Reading the interface of a minibinder for a bacterial histidine phosphatase

The starting design is an 89-residue helical minibinder that meets its target, a bacterial protein of the histidine phosphatase family, mainly through its second helix and the loop leading into it. All structures and binding changes here are computed predictions, and none has been checked by measurement.

Target sequence: MLIIVRHGRTAANAKGLLQGRVDNPLDAQGLRQAELIANALGPIDVVVSSPLQRAIQTAEPLGLPCQVDERWIELDYGKWDEKPVSEITKEEWARWRSDSSFTPPGGESLVELDRRVAQACEDLLPEAERLNIAVFTHVSPIKSAVSWVLGVEKQISWNLNVAQAQITRIAIREGRPALVSFNETWHL

Starting binder: HILTAEERKARAPEALRLAEILIDMVYEGDDDPMAKLFTYQRIQDIVEGSPEAEKLLAEIAKMLSEANDDEEEKQEVYELARRVKRALE

Co-folded model of the target and the binder:
């Protein structure tokens, strides 16, 4: 099974700003959420994480070796990083929502995110049929992984809500992924 | 596109609710930039054409960009959101 976790709560230092790759640690609540996640996952054989410390810290209560995979890092917002939401123009918003190939200046597009996440999922797929793999990552990669499971060509990330410290579970059935659950928060 | 004064008045409760959601996202440390930007844009679409409400929304955005983990500050931003609703009424 492929089990995908959004990291716990971080120290609130990027409020009202676009932030993807600022490397904030978990706060006290985030550390408590990491313990609750570990109790809810069940047996885990393999731990994979984004390189960002908030994801790695969320995985730590499992007490297992953590494999860092750069493809699970949050979306690169480029020059939009640290920009107040009020400074993004309506035209930029419309393009971003309507054109998944649109790239924030110096960043990456949703299409580029989908490519790296799909490749990461495909590489884990054979092992995930036999083993329980926990992936600790961020909101945008989780939305991308759900798109990969469902095989939808239309951009659906705008239609998904991924709660902090949520669990999403993907079973592998005869080499095919199936979405078993999305956005579990019962453990919180 | 731009709402009439009657349409803005009818949507004033929605503008307040969306502003409260945005404030909560920021102070809870949610790092979902898509959700924050989408919520902000929905408020902007309601207030556009009301100079007073537009100025209050800009003030909310400025305070949120400088936000600290401070309950008194959070309550000040909630008061600005209530002023947006009153400005549309």
């Amino acid at each position: 099974m492929l089990i995908i976790v959004r990291h716990g709560r971080t120290a609130a230092n990027a409020k009202g700003l676009l932030q993807g790759r600022v490397d904030n640690p978990l706060d006290a609540q985030g550390l408590r959420q990491a313990e609750l996640i570990a109790n809810a996952l069940g047996p885990i054989d393999v731990v994979v994480s984004s390189p960002l410390q908030r994801a790695i810290q969320t995985a730590e209560p499992l007490g297992l070796p953590c494999q860092v995979d750069e493809r699970w890092i949050e979306l690169d917002y480029g020059k939009w990083d640290e920009k107040p939401v009020s400074e993004i123009t309506k035209e930029e918003w419309a393009r971003w929502r309507s054109d998944s190939s649109f790239t924030p200046p110096g960043g990456e597009s949703l299409v580029e995110l989908d490519r790296r996440v799909a490749q990461a999922c495909e590489d884990l797929l054979p092992e995930a049929e036999r083993l329980n793999i926990a992936v600790f990552t961020h909101v945008s990669p989780i939305k991308s992984a759900v798109s990969w499971v469902l095989g939808v060509e239309k951009q659906i990330s705008w239609n998904l809500n991924v709660a902090q410290a949520q669990i999403t579970r993907i079973a592998i059935r005869e080499g095919r992924p199936a979405l078993v659950s999305f956005n579990e928060t019962w453990h919180l | 596109h731009i709402l009439t004064a009657e349409e803005r008045k009818a949507r004033a409760p929605e503008a307040l609710r969306l502003a409260e959601i945005l404030i909560d996202m920021v102070y809870e440390g949610d790092d979902d930039p898509m959700a924050k930007l989408f919520t902000y844009q929905r408020i902007q679409d309601i207030v556009e054409g009301s100079p007073e409400a537009e100025k209050l929304l800009a003030e909310i955005a400025k305070m949120l960009s400088e936000a600290n983990d401070d309950e008194e500050e959070k309550q000040e931003v909630y008061e600005l959101a209530r002023r947006v609703k009153r400005a549309l009424e």

In the binder's loop, Asp30 and Asp31 form salt bridges with target Arg6, and Asp32 pairs with target Lys143. Along helix 2, Pro33, Met34, Leu37 and Phe38 rest against a hydrophobic surface that includes the target's Leu18, Tyr77, Trp93, Trp96 and Trp158. Farther on, binder Asp45 and Glu48 pair with target Lys90. Each mutant carries substitutions in the binder and is compared with the baseline, the best design so far.

Should the F38W and E66F mutant be considered a downgrade from the starting design? Prediction: no, essentially a lateral move. In helix 2, the binder's new Trp38 leans on target Trp93 as phenylalanine does and also reaches target Arg97, while position 66 in helix 3 has no lasting contact in either form. The larger ring brings no evident benefit in this pairing, and neither substitution is kept.

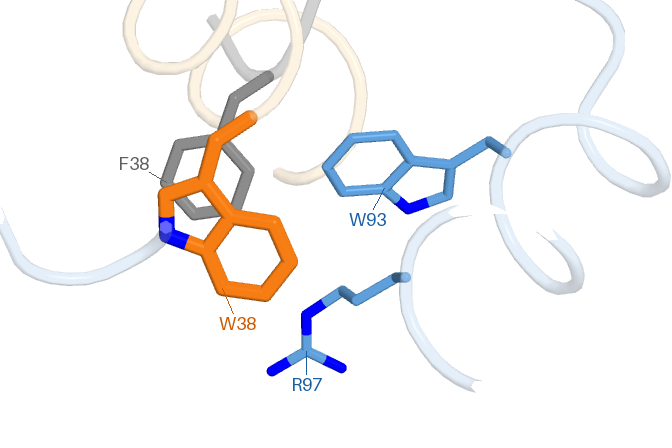
F38W beside target Trp93 and Arg97, with the old side chain gray, the new one orange and target residues blue, as in all the close-ups. Throughout, dashed lines are the polar contacts of just the one model drawn; only those that persist from model to model count as bonds in the text.

Is P33S a gain, a loss or neutral for binding? Prediction: a gain. At the start of helix 2, serine preserves proline's contacts with target Leu18 and Tyr77 and adds a hydrogen bond to the backbone of target Gln19. The backbone of binder Gly29 also picks up a bond to target Asn13. A small polar residue probably suits this spot because it fits the space and can donate a hydrogen bond, which proline cannot. P33S enters the baseline.

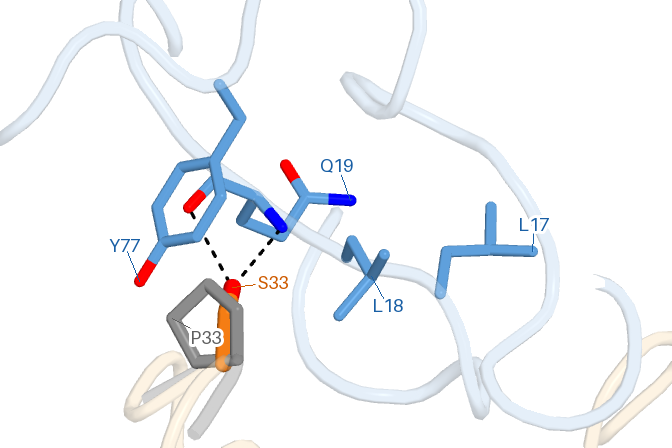
P33S with target Leu17, Leu18, Gln19 and Tyr77.

How does A61Y alter the way the binder recognises the target? Prediction: recognition worsens. Binder Ala61, in helix 3, only grazes target Ser86. Tyrosine lies against the target's Gly16, Pro84, Val85 and Ser86 and hydrogen-bonds to the backbone of that glycine. These added contacts do not explain the decline, and alanine stays.

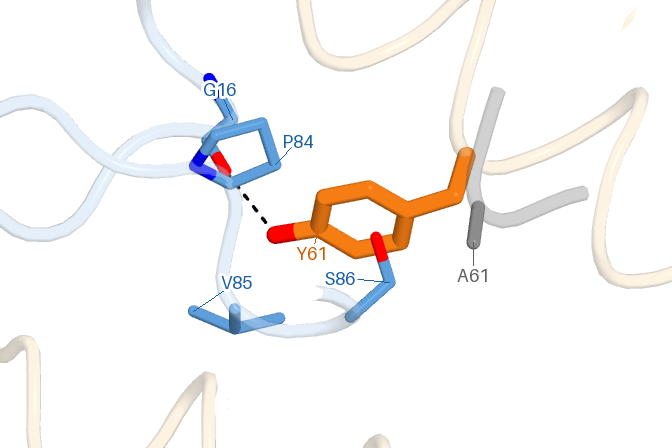
A61Y with target Gly16, Pro84, Val85 and Ser86.

Where does the Y27E and D30Q mutant land relative to the baseline? Prediction: far below it. In the baseline, Tyr27 in binder helix 1 just brushes target Arg9, while Asp30 pairs with target Arg6. The mutant cannot be placed reliably on the target, so its contacts are unknown. Removing the charge at position 30 is a plausible cause, though the two substitutions are not separated here. Both are dropped.

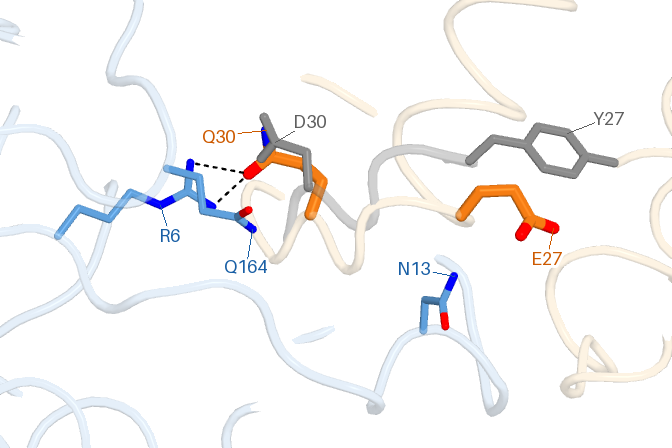
D30Q and Y27E with target Arg6, Asn13 and Gln164.

What is the call on S65E: keep, cut or indifferent? Prediction: indifferent, with binding about flat. This helix 3 position touches target Pro84 as either serine or glutamate. The new negative charge sits close to target Glu87, but any repulsion seems to be mild or offset. The baseline is unchanged.

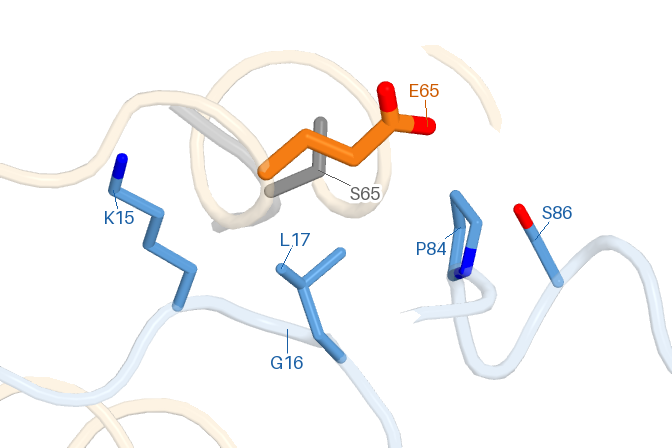
S65E with target Lys15, Gly16, Leu17, Pro84 and Ser86.

Is D30Y a downgrade from the baseline? Prediction: yes, a large one. The binder's loop trades this residue's salt bridge to target Arg6 for packing against target Ala163 and Gln164, and binder Leu37 gains contact with target Leu18. The extra packing appears to be a poor replacement for a charge pair, so Asp30 stays.

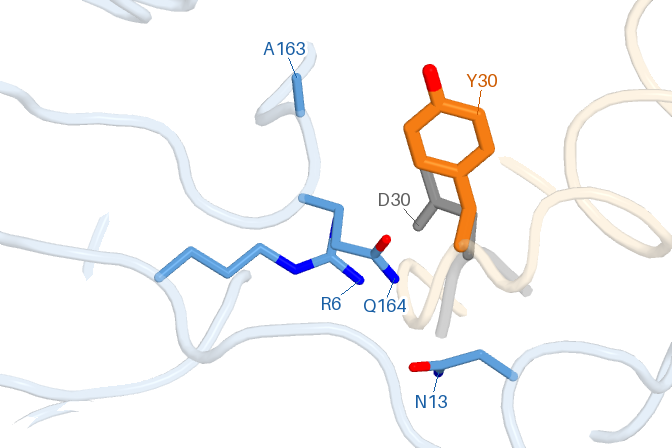
D30Y with target Arg6, Asn13, Ala163 and Gln164.

Does Q41K count as a gain, a loss or neutral? Prediction: neutral. From helix 2, both glutamine and lysine hydrogen-bond to the backbone of target Ile88 and lie against target Trp93. Each has a flexible stem ending in a hydrogen-bond donor, which may be why they serve about equally well. The baseline keeps glutamine.

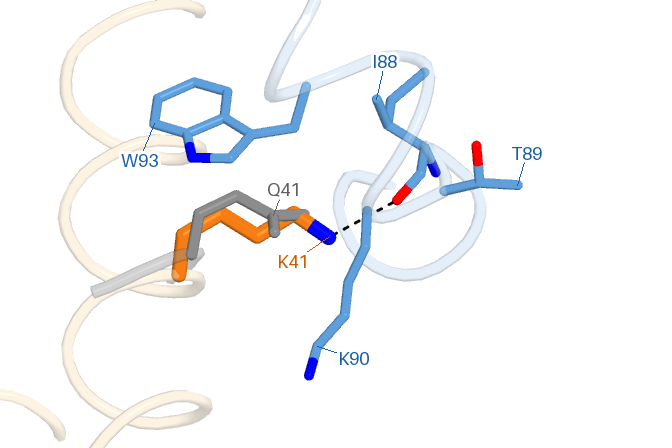
Q41K with target Ile88, Thr89, Lys90 and Trp93.

What do Q44R and S65V together do to recognition of the target? Prediction: recognition improves. In the current baseline, Gln44 in binder helix 2 holds no stable contact, whereas the longer arginine hydrogen-bonds to the target backbone at Ser86 and Ile88. Valine at binder position 65 keeps target Pro84 and adds target Leu17, both natural neighbours for a nonpolar group. Elsewhere, binder Leu37 gains target Leu18 and binder Val26 loses target Gly16. Either substitution could account for the improvement, and both are carried forward.

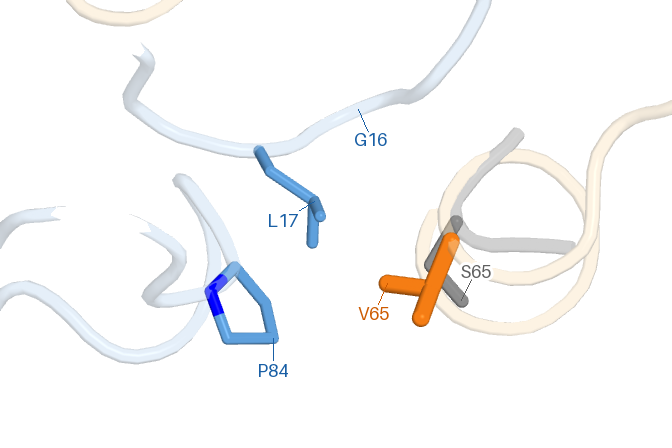
S65V with target Gly16, Leu17 and Pro84.

Where does Q41I fall against this new baseline? Prediction: far below it. Isoleucine still touches target Trp93, but its hydrocarbon side chain cannot bond to the backbone of target Ile88. Binder Met34 also loses contact with target Ser157. Since lysine keeps the bond and is tolerated, the polar tip at position 41 looks important. Q41I is discarded.

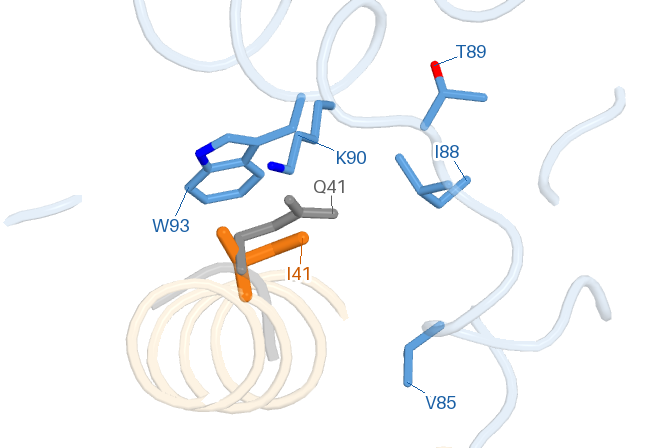
Q41I with target Val85, Ile88, Thr89, Lys90 and Trp93.

Keep, cut or indifferent on D30M? Prediction: cut, as binding worsens sharply. Methionine rests on target Gln164 and gives up the salt bridge to target Arg6. Its neighbours change too: binder Asp31 loses its bridges to target Arg6 and Arg54, and the backbone of binder Glu28 loses its bond to target Arg9. New contacts from binder Lys36 to target Asn13 and from binder Phe38 to target Arg97 evidently fail to compensate. Asp30 may help position the whole loop.

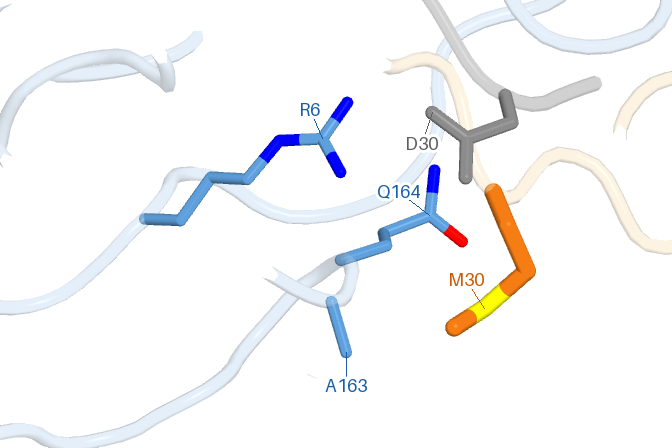
D30M with target Arg6, Ala163 and Gln164.

Does combining D32Q with S33Q amount to a downgrade? Prediction: yes, a severe one. In the baseline, binder Asp32 touches target Val139 and pairs with target Lys143, while Ser33 bonds to the backbone of target Gln19. No trustworthy bound arrangement emerges for the mutant. Lost charge at position 32, added bulk at 33 or both could be responsible, and neither substitution is kept.

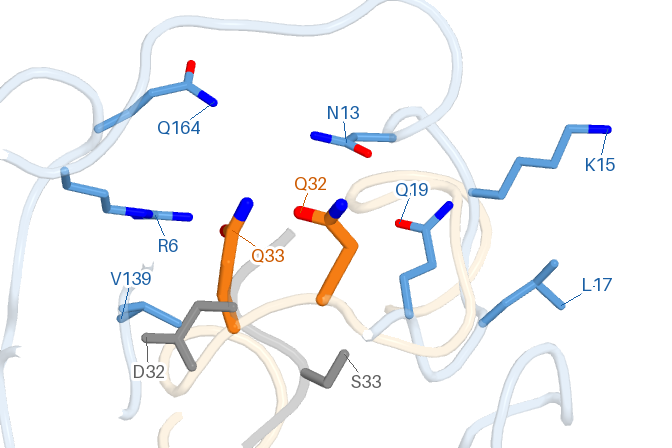
S33Q and D32Q, with the mutant laid onto the earlier design's pose, beside target Arg6, Asn13, Lys15, Leu17, Gln19, Val139 and Gln164.

Gain, loss or neutral for K36F, Q41Y and D45Q, all in helix 2? Prediction: a loss. Binder Lys36 hydrogen-bonds to the target backbone at Lys15 and Leu17, and phenylalanine replaces this with packing on target Gly16 and Val85. Binder Tyr41 retains its contacts with target Ile88 and Trp93 and adds target Lys90, while position 45 gives up a faint touch on that lysine. Binder Arg44 also loses its bond to target Ile88, and binder Leu37 parts from target Leu18. The missing backbone bonds may matter, but no single substitution can be blamed. All three are dropped.

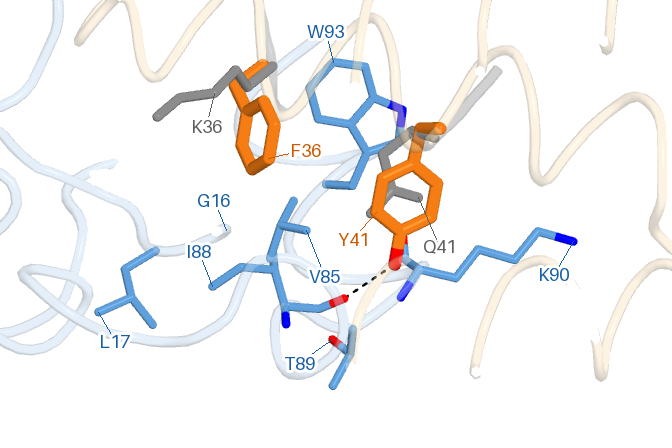
Q41Y and K36F with target Gly16, Leu17, Val85, Ile88, Thr89, Lys90 and Trp93.

How does recognition respond to D31Y, Q41I and V65W? Prediction: it worsens greatly. In the baseline loop, binder Asp31 pairs with target Arg6 and Arg54 and hydrogen-bonds to target His7, a site that seems made for a small acid. The mutant has no dependable placement from which to read new contacts. Q41I is already very damaging alone, so the cost of the large rings at positions 31 and 65 remains unknown. The baseline stands.

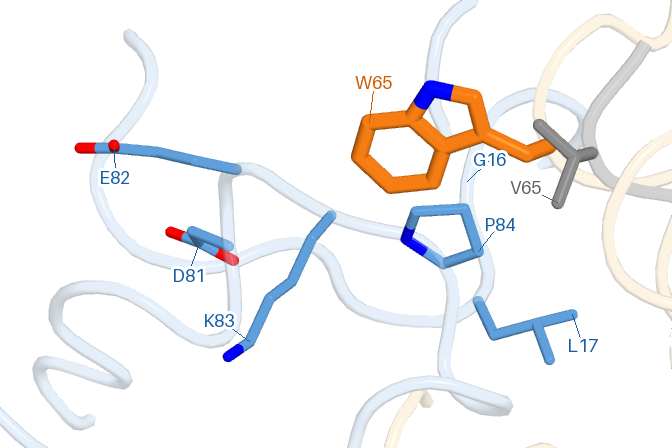
V65W with target Gly16, Leu17, Asp81, Glu82, Lys83 and Pro84.

Where does a mutant carrying E28G, Q41L and E48Q land? Prediction: far below the baseline. Glycine at position 28, in helix 1, preserves the binder's backbone bond to target Arg9. Binder Leu41 stays against target Trp93, but both it and Arg44 lose their bonds to target Ile88. In the loop after helix 2, neutral Gln48 gives up the salt bridge to target Lys90. The result echoes Q41I, although the lost charges may contribute. None of the three is retained.

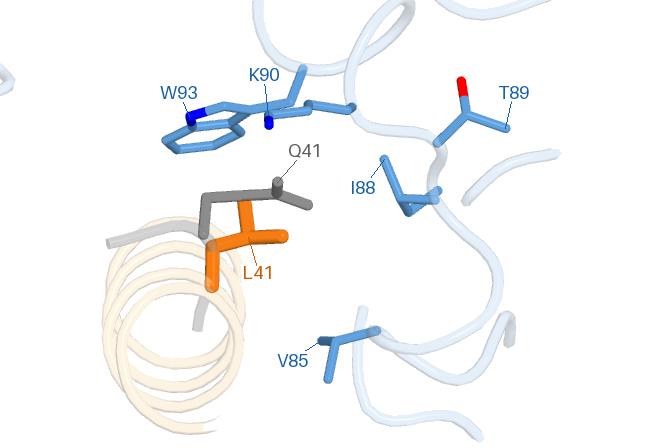
Q41L with target Val85, Ile88, Thr89, Lys90 and Trp93.

Should D31L with E48Y be kept, cut or treated with indifference? Prediction: cut, with binding much worse. Each substitution removes an acid from a binder loop, one facing target Arg6 and Arg54 and the other facing target Lys90. The mutant's position on the target is too uncertain to describe. Losing these charge pairs is a reasonable explanation, but their shares cannot be told apart.

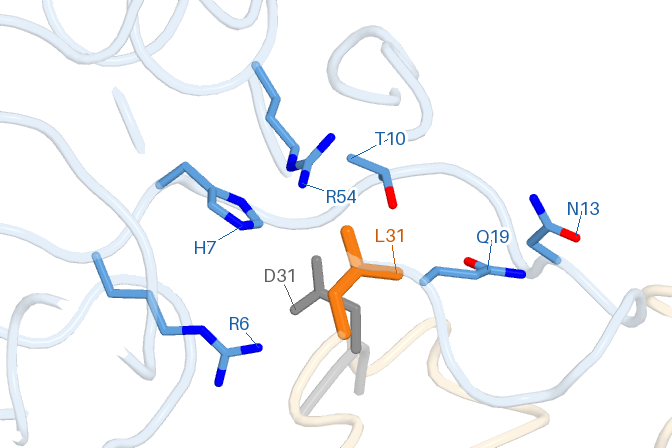
D31L with target Arg6, His7, Thr10, Asn13, Gln19 and Arg54.

Is the F38D, Q41H and N68G mutant a downgrade? Prediction: no, an upgrade. Where binder Phe38 simply rests on target Trp93, aspartate hydrogen-bonds to it, forms a salt bridge with target Arg97 and touches target Trp158. Binder His41 keeps the bond to target Ile88 and the contact with Trp93, and adds packing on target Thr89 and Lys90. Loop position 68 has no persistent contact before or after.

There are apparent costs, as binder Leu37 loses target Leu18, and binder Arg44 loses its bond to target Ile88 and sits near the like charge of target Lys90. Better polar matching around target Trp93 and Arg97 plausibly outweighs them, though no substitution is tested alone. All three join the baseline.

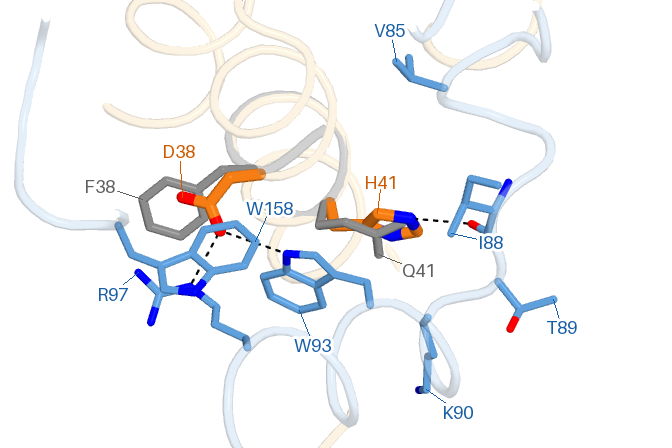
Q41H and F38D with target Val85, Ile88, Thr89, Lys90, Trp93, Arg97 and Trp158.

Do Y40H, L64P and A67T add up to a gain, a loss or no change? Prediction: a large loss. In helix 2, His40 keeps tyrosine's contacts with target Val85 and Ser86, and loop position 67 only skims the target either way. Proline at 64 removes a backbone-to-backbone hydrogen bond with target Gly16 and may distort helix 3. Binder Asp38 also loses its bond to target Trp93, and binder His41 slips off target Thr89 and Lys90. Proline is a natural suspect, though unproven, and the whole set is dropped.

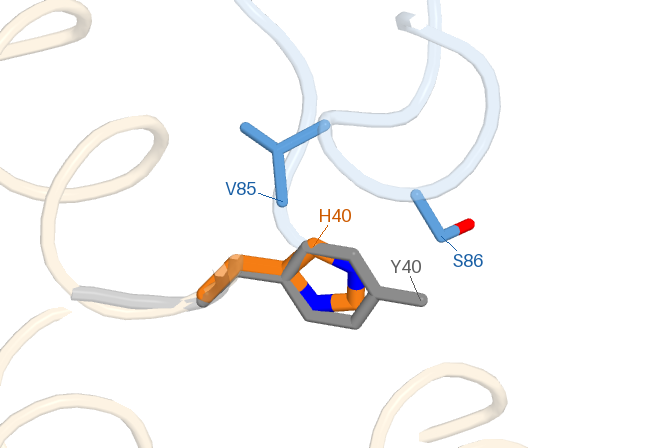
Y40H with target Val85 and Ser86.

How does L37E affect recognition? Prediction: recognition worsens. In helix 2, glutamate keeps leucine's target neighbours Val85, Ile88, Trp93 and Trp96, and even adds Leu18. All are hydrophobic, so the charge probably gives up water without finding a partner. Binder Asp38 again loses its bond to target Trp93, and binder His41 its packing on target Thr89 and Lys90. Leucine stays.

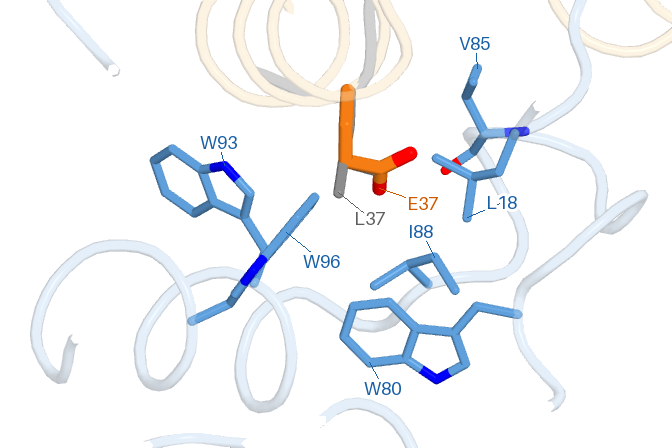
L37E with target Leu18, Trp80, Val85, Ile88, Trp93 and Trp96.

The best design overall carries P33S, F38D, Q41H, Q44R, S65V and N68G. It is predicted to be far better than the start, and its interface is modelled with confidence.

Final binder: HILTAEERKARAPEALRLAEILIDMVYEGDDDSMAKLDTYHRIRDIVEGSPEAEKLLAEIAKMLVEAGDDEEEKQEVYELARRVKRALE

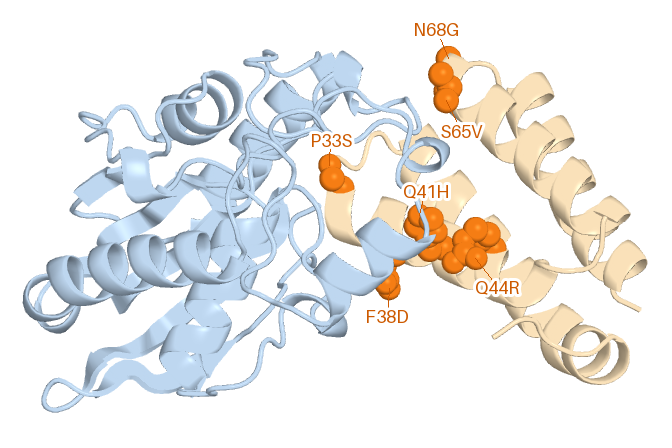
The whole final complex, with the target pale blue, the binder pale orange and the side chains that differ from the start shown as orange spheres.

For this target, the predictions favor an acidic binder loop, with aspartates at 30, 31 and 32 facing the target's Arg6, Arg54 and Lys143. The evidence is clearest for Asp30, the only one changed alone. In helix 2 they favor a small hydrogen-bonding serine at 33, a hydrophobic residue at 37, and a side chain at 41 that can bond to the backbone of target Ile88. Binder Met34 and Tyr40 supply further packing. Support for the binder's Lys36, Asp38, Arg44, Glu48 and Val65, and for an intact backbone bond at 64, is less direct because it comes from combined substitutions.

The predictions argue against neutralising the acidic loop, burying a charge at 37, making 41 purely hydrocarbon or placing tyrosine at 61, and more tentatively against proline at 64. Added packing alone is an unreliable guide here, and the favored designs match the target's basic residues with acids, its exposed backbone with hydrogen-bond partners and its hydrophobic patch with nonpolar side chains.